The target was a rhodanese domain-containing protein from a viral metagenome.

Target sequence: MEWFIKKKSDNIQVGFENMKLAIENKYVIINTLPIDEQSCLIYSTIHANTEETIINNMLLKDEDNIIIIYGRNSTDKSPNIKCDQLKQLGFDKVYIYNGGLFEWLLLQNIYGESEFPTTINCKDLLIFREPTIKIP

Starting minibinder sequence: MSLEEKIKKIIYKVLERAEQNYGDLPEIAENIANIAKNNPDLRKPVYEAGKEFEKEYGSSKDLEEFIKKFQ

Computed backbone of the complex, before any changes:
């Protein structure tokens, strides 16, 4: 069983300063949040519903793309799964913003929206985890 | 207000929301500790927010461990 004993995901992790560079340089930024949680994203993040189309286009063009992936918070393992999937497709410059949306929003609350931009005004969305039960 | 007071207020709000979402505090503590590794200015006001929260709402096992993590 190769996955059992071998290659752990030794995926390269980056910090918030690398995210700022990714925004500035227009690198590909994707997220692993649930499809119904795409309203507040780090600025320039690709919506989940368009991700497959964009990834397929990069493969067809055979471009040397840099991709950064983030999830909800630093305990979210879904970015590692996505990173491994993209590496299997042939992408070799794929990185994980470990702190995720929670870190970005925490830092945005501290230092401001211009330093930590988002797709919409997310001030009231500094939530570690959504409640699982939503009763009207 | 000072940066330290701003951070403390924000963390206090995070703690209040954690109480509404039963069981979140251990994971939140680990997450904030990871952020603080690259943002050392967070440690002191996070600790102080934890102590203030404890004073206002009382202690729990999870809250004591949160505070201890940021001593």
């Amino acid at each position: 069983m190769e996955w059992f004993i071998k290659k752990k995901s030794d995926n390269i992790q980056v910090g918030f300063e690398n995210m700022k560079l990714a925004i500035e340089n227009k690198y590909v930024i994707i997220n692993t949040l649930p499809i119904d949680e795409q309203s507040c994203l780090i600025y320039s993040t690709i919506h989940a519903n368009t991700e497959e189309t964009i990834i397929n286009n990069m493969l067809l063009k055979d471009e040397d793309n840099i991709i950064i992936i983030y999830g909800r918070n630093s305990t979210d393992k879904s970015p590692n799964i996505k990173c491994d999937q993209l590496k299997q497709l042939g992408f070799d410059k794929v990185y994980i913003y470990n702190g995720g949306l929670f870190e970005w929003l925490l830092l945005q609350n501290i230092y401001g929206e211009s330093e930590f931009p988002t797709t919409i005004n997310c001030k009231d969305l500094l939530i570690f985890r959504e409640p699982t039960i939503k009763i009207p | 207000m000072s940066l330290e007071e701003k951070i403390k207020k924000i963390i206090y709000k995070v703690l209040e929301r954690a109480e509404q979402n039963y069981g979140d505090l251990p994971e939140i503590a680990e997450n904030i500790a990871n952020i603080a590794k690259n943002n050392p200015d967070l440690r002191k006001p996070v600790y102080e927010a934890g102590k203030e929260f404890e004073k206002e709402y009382g202690s729990s096992k999870d809250l004591e461990e949160f505070i201890k993590k940021f001593q």

All structures and binding effects described here were predicted by computation, not measured.

## Variant 1

N21I and I35T together were predicted to improve binding. In the binder's second helix, Ile35 had rested against target Phe102, Glu103 and Leu106. Thr35 instead touched target Glu103 and Leu107 and hydrogen-bonded to the glutamate, suggesting that a hydroxyl suited this partly polar site. Ile21, in a binder loop, made no lasting contact, though its contribution could not be separated. This variant became the parent.

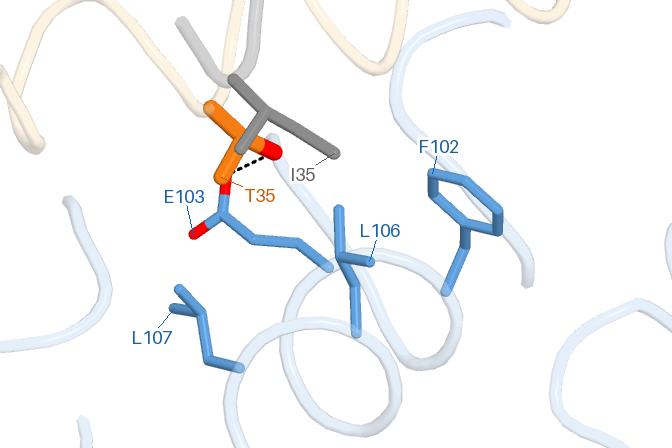
I35T beside target Phe102, Glu103, Leu106 and Leu107, with the old side chain gray, the new one orange and target residues blue. The close-ups each come from a single predicted structure, whose polar contacts are dashed; the description keeps to bonds found in a majority of the models.

## Variant 2

With T35I and N39H, predicted binding was reduced. Restoring the binder's isoleucine recovered its earlier packing but removed the hydrogen bond to target Glu103, a plausible cost. In a binder loop, His39 kept Asn39's contact with target Phe16 and also reached Leu107. Neither change was kept.

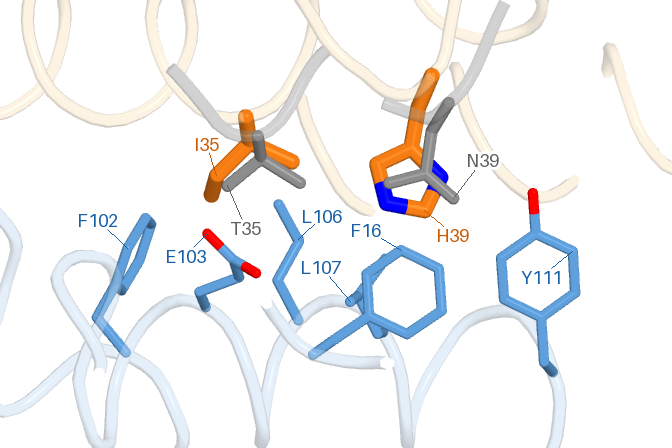
T35I and N39H near target Phe16, Phe102, Glu103, Leu106 and Leu107.

## Variant 3

The predicted effect of T35D with D41N was strongly negative. Binder Asp35 lost the threonine's bond to target Glu103 and only grazed Ser74 and Phe102, while binder Asn41 lost a faint contact with target Tyr111. The whole binder shifted, breaking links to target Arg129 and Thr75. Repulsion between the new carboxylate and Glu103 may have been responsible. The parent stayed.

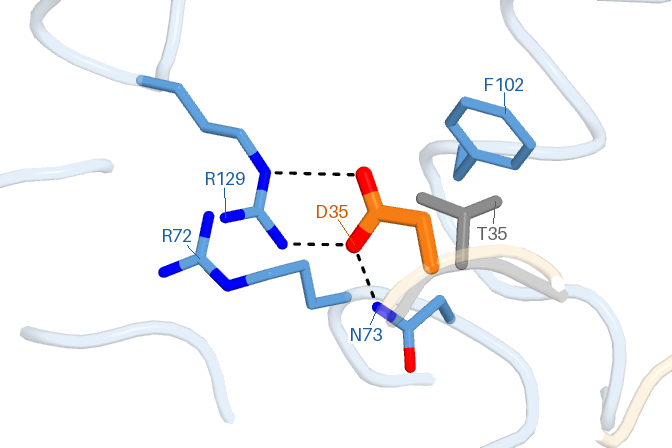
T35D with target Arg72, Asn73, Phe102 and Arg129, the old binder overlaid on the new pose.

## Variant 4

I7A and D41K left predicted binding essentially unchanged and were not adopted. In the binder's first helix, Ala7 still reached target Ile110, so isoleucine's bulk appeared dispensable. In its third helix, Lys41 only brushed target Tyr111, as the aspartate had.

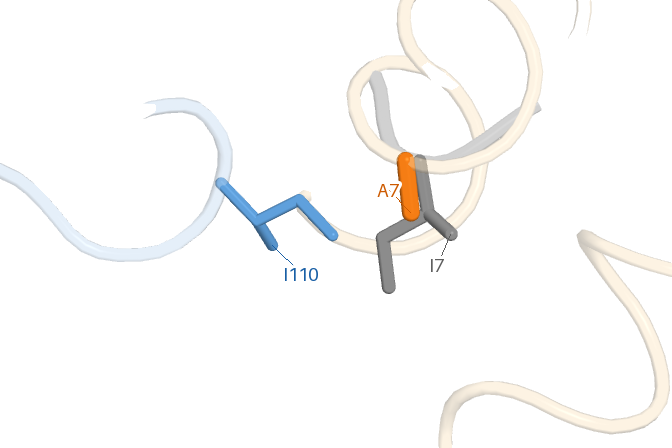
I7A next to target Ile110.

## Variant 5

I10F and N39G were predicted to impair binding severely and were discarded. Binder Ile10 had lain against target Asn109 and Ile110; the larger phenylalanine met Leu105, Leu106 and Asn109. Binder Leu3 and Lys6 lost their hold on target Tyr111 and Ile110, as though the ring had wedged the first helix away. Binder Gly39 also gave up most of the contact with target Phe16, so either change could have mattered.

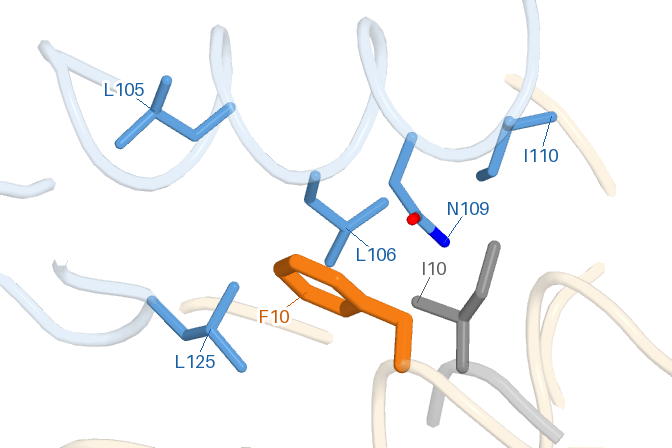
I10F among target Leu105, Leu106, Asn109, Ile110 and Leu125.

## Variant 6

The variant carrying I28G and D41E was far inferior by the score and was dropped. It could not be placed reliably on the target, leaving its contacts unknown. Binder Ile28 had packed against target Phe128, and glycine would be expected both to remove that nonpolar surface and to loosen the second helix. The role of D41E was not isolated.

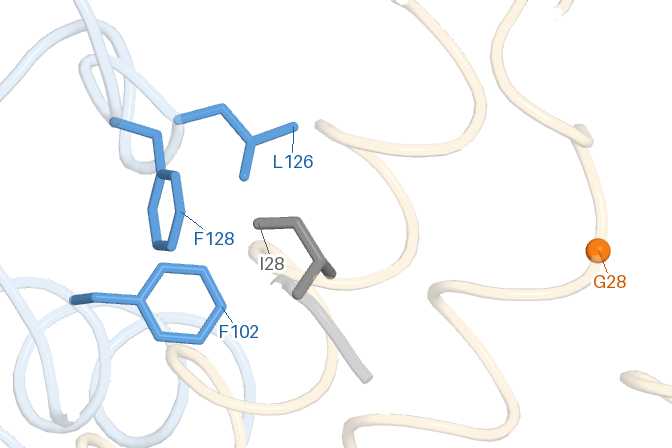
I28G overlaid on the parent's pose, near target Phe102, Leu126 and Phe128.

## Variant 7

The predicted effect of I10V with D24N was neutral, and the parent was retained. Binder Val10, branched like isoleucine but smaller, preserved the contacts with target Asn109 and Ile110. Replacing binder Asp24 removed a salt bridge to target Arg129, which suggested that this charge pair contributed little.

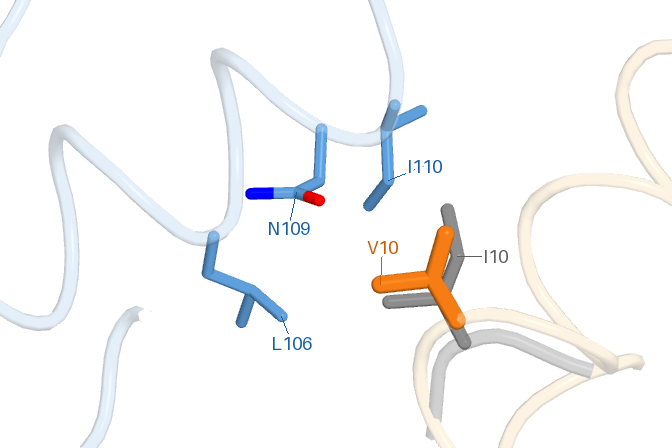
I10V beside target Leu106, Asn109 and Ile110.

## Variant 8

D24F and L42V were predicted to diminish binding and were not kept. Binder Phe24 lost the bridge to target Arg129 and found no new partner. In the binder's third helix, Leu42 had reached target Ile110, whereas the shorter valine only skimmed Tyr111. Since variant 7 had tolerated losing the bridge, the lost leucine packing or the unpartnered aromatic ring seemed the likelier cause.

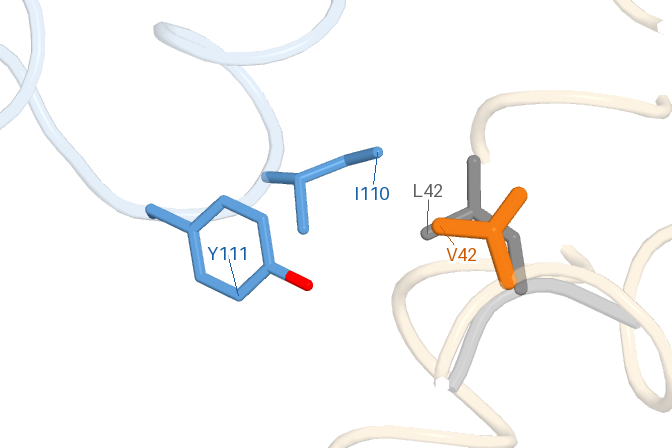
L42V near target Ile110 and Tyr111.

## Variant 9

Predicted binding was improved by K6R and N34Y, and both entered the parent. Binder Tyr34 kept the asparagine's contact with target Ser74 and hydrogen bond to Asn98, while adding packing against Asn98 and Gly99. The broad ring may have covered these target loops better. Binder Arg6 bonded to the backbone of target Asn109, replacing the lysine's contacts with Ile110. The pair prevailed despite losses elsewhere, including the salt bridge to target Arg129.

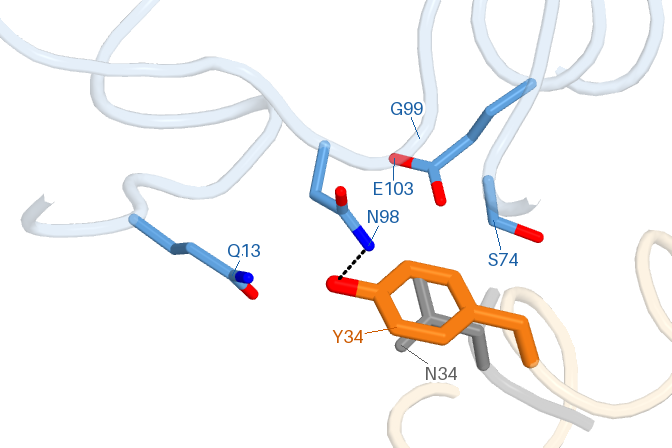
N34Y with target Gln13, Ser74, Asn98, Gly99 and Glu103.

## Variant 10

R6M with A18G was about level with the parent by the score and did not replace it. Binder Met6 traded the hydrogen bond to target Asn109 for packing against Ile110, possibly an even exchange. Binder Ala18 had scarcely touched target Leu126 and Phe128, so glycine there forfeited little contact.

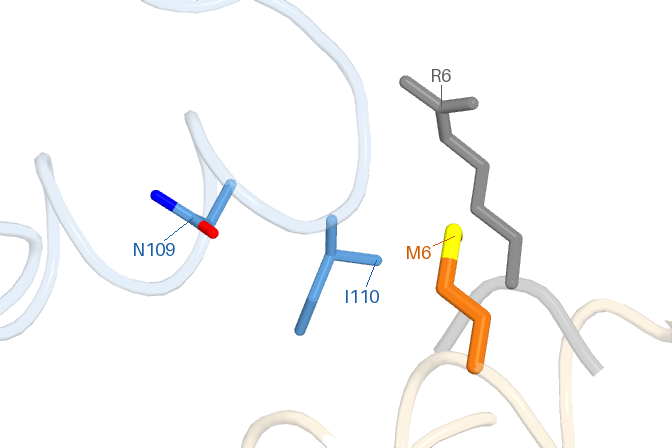
R6M beside target Asn109 and Ile110.

## Variant 11

E27N and Y34Q had a negative predicted effect, so the parent stood. Binder Gln34 still touched target Ser74 but no longer engaged Asn98 or Gly99, consistent with the ring having been useful. However, shortening binder Glu27 also cost a hydrogen bond to target Asn73 and packing against Thr75, leaving only the hydrogen bond to Thr75. Both losses may have counted.

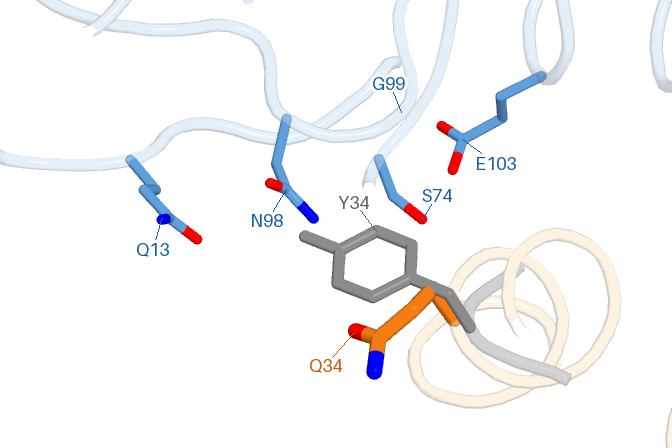
Y34Q near target Gln13, Ser74, Asn98 and Gly99.

## Variant 12

After R17E and Y22K, predicted binding was about the same, and neither was carried forward. Binder Arg17 had formed a salt bridge with target Asp124 and lain against Leu126 and Phe128. Glutamate kept the Leu126 contact but put like charges close together. Binder loop position 22 had no stable contact before or after. The contacts did not explain why the charge reversal was tolerated.

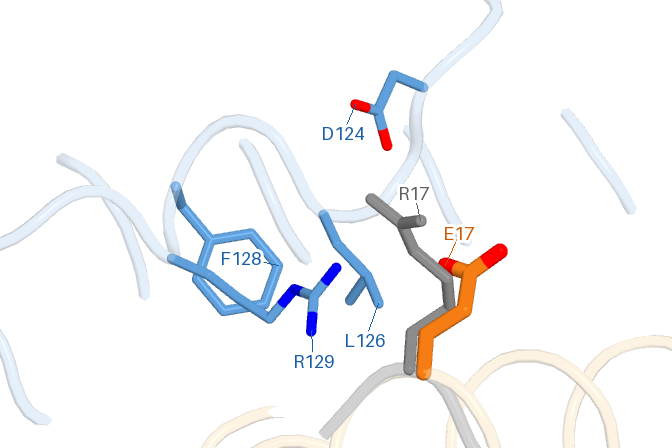
R17E facing target Asp124, Leu126, Phe128 and Arg129.

## Variant 13

I10T and D41E were predicted to boost binding, giving a new parent. Binder Thr10 preserved the packing against target Asn109 and Ile110, as valine had. Binder Glu41, one carbon longer than aspartate, turned a marginal contact with target Tyr111 into a hydrogen bond, and binder Tyr34 gained one to target Gln13. These bonds may have outweighed the packing lost by binder Ile11, Val14 and Leu42. D41E had also appeared in variant 6, which now pointed to I28G as the likelier problem there.

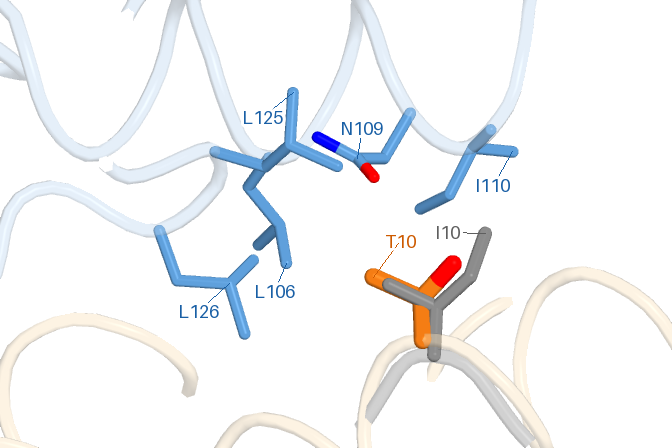
I10T among target Leu106, Asn109, Ile110, Leu125 and Leu126.

## Variant 14

With L3A and L42A, predicted binding was sharply reduced, and both were rejected. Binder Leu3 had packed against target Tyr111, and binder Leu42 had lightly touched target Ile110; neither alanine held a contact. Trimming both probably uncovered this hydrophobic patch and may also have weakened packing between the binder's own helices.

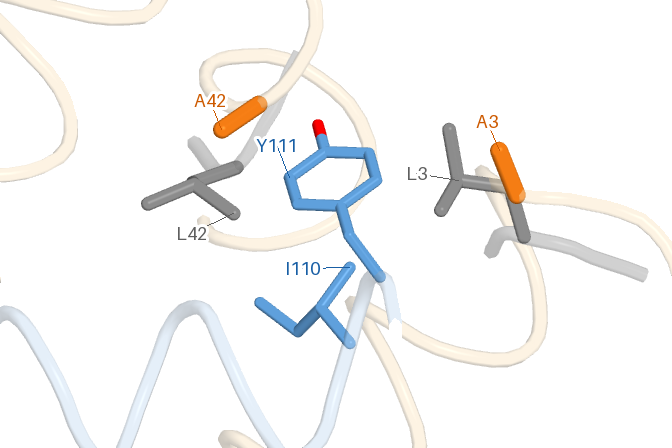
L3A and L42A opposite target Ile110 and Tyr111.

## Variant 15

L3I and R17M made no appreciable difference to predicted binding and were not retained. Unlike alanine, binder Ile3 was large enough to reach target Tyr111. Binder Met17 lay against target Leu126, giving up the arginine's contacts with Phe128 and Asp124. As in variant 12, that salt bridge appeared expendable.

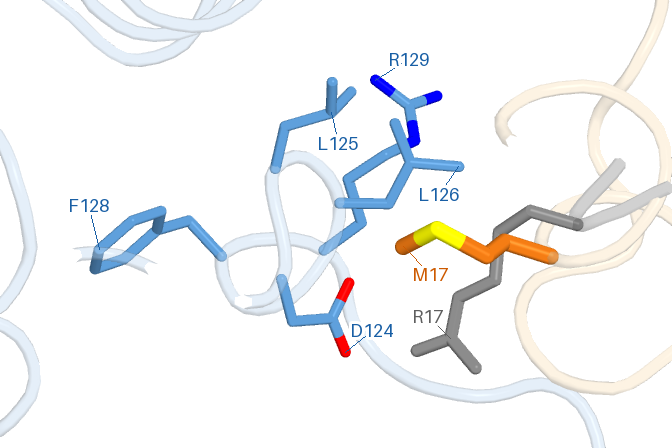
R17M near target Asp124, Leu126 and Phe128.

## Variant 16

The combination of I11M and N31D was inferior by the score and was set aside. Binder Met11 made fuller contact with target Leu106 than isoleucine had. Binder Asp31 still touched target Asn73 and Phe102 and bonded to Ser74, but both it and binder Glu27 lost their hydrogen bonds to target Thr75. Replacing an amide with a carboxylate, which cannot donate hydrogen bonds, may have upset this network, although the methionine could also have contributed.

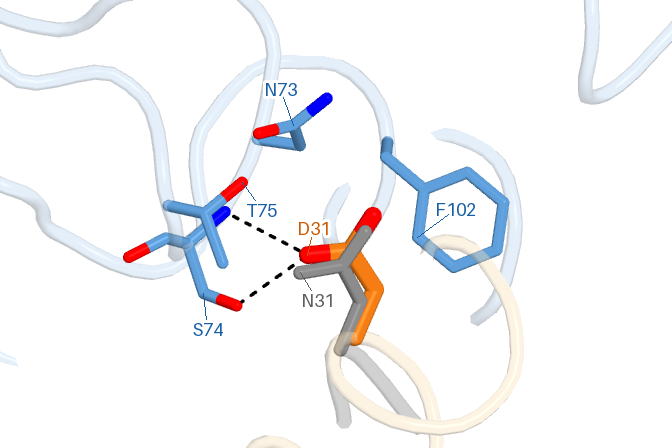
N31D with target Asn73, Ser74, Thr75 and Phe102.

## The best design and its lessons

Variant 13 was the best overall. It carried K6R, I10T, N21I, N34Y, I35T and D41E, was far superior to the start by the score, and had a confidently predicted interface.

Final sequence: MSLEERIKKTIYKVLERAEQIYGDLPEIAENIAYTAKNNPELRKPVYEAGKEFEKEYGSSKDLEEFIKKFQ

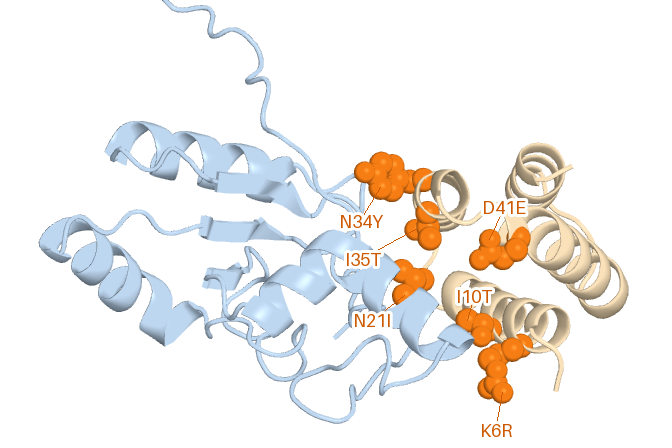
The whole final complex, with the target pale blue, the binder pale orange and side chains that differ from the start as orange spheres.

Because changes came in pairs, the preferences of single positions remained inferences. The predictions favored hydrophobic cover for the target's nonpolar residues: leucine or isoleucine at binder position 3 against target Tyr111, binder Ile28 against target Phe128, and leucine retained at binder position 42. Binder Val14 and Ile32 also covered target Leu126 and Phe102, respectively, but were never varied. At binder position 10, compact branched side chains fitted against target Asn109 and Ile110.

At polar sites, the predictions favored matched hydrogen-bond partners: binder Glu27 and Asn31 for the target's Asn73 to Thr75 loop, binder Tyr34 for target Gln13 and Asn98, binder Thr35 for target Glu103, and binder Glu41 for target Tyr111. Salt bridges to target Asp124 and Arg129 seemed optional. In the binder, the predictions argued against a bulky ring at position 10, aspartate at 31 or 35, glycine at 28, and trimming the leucines at 3 and 42 together.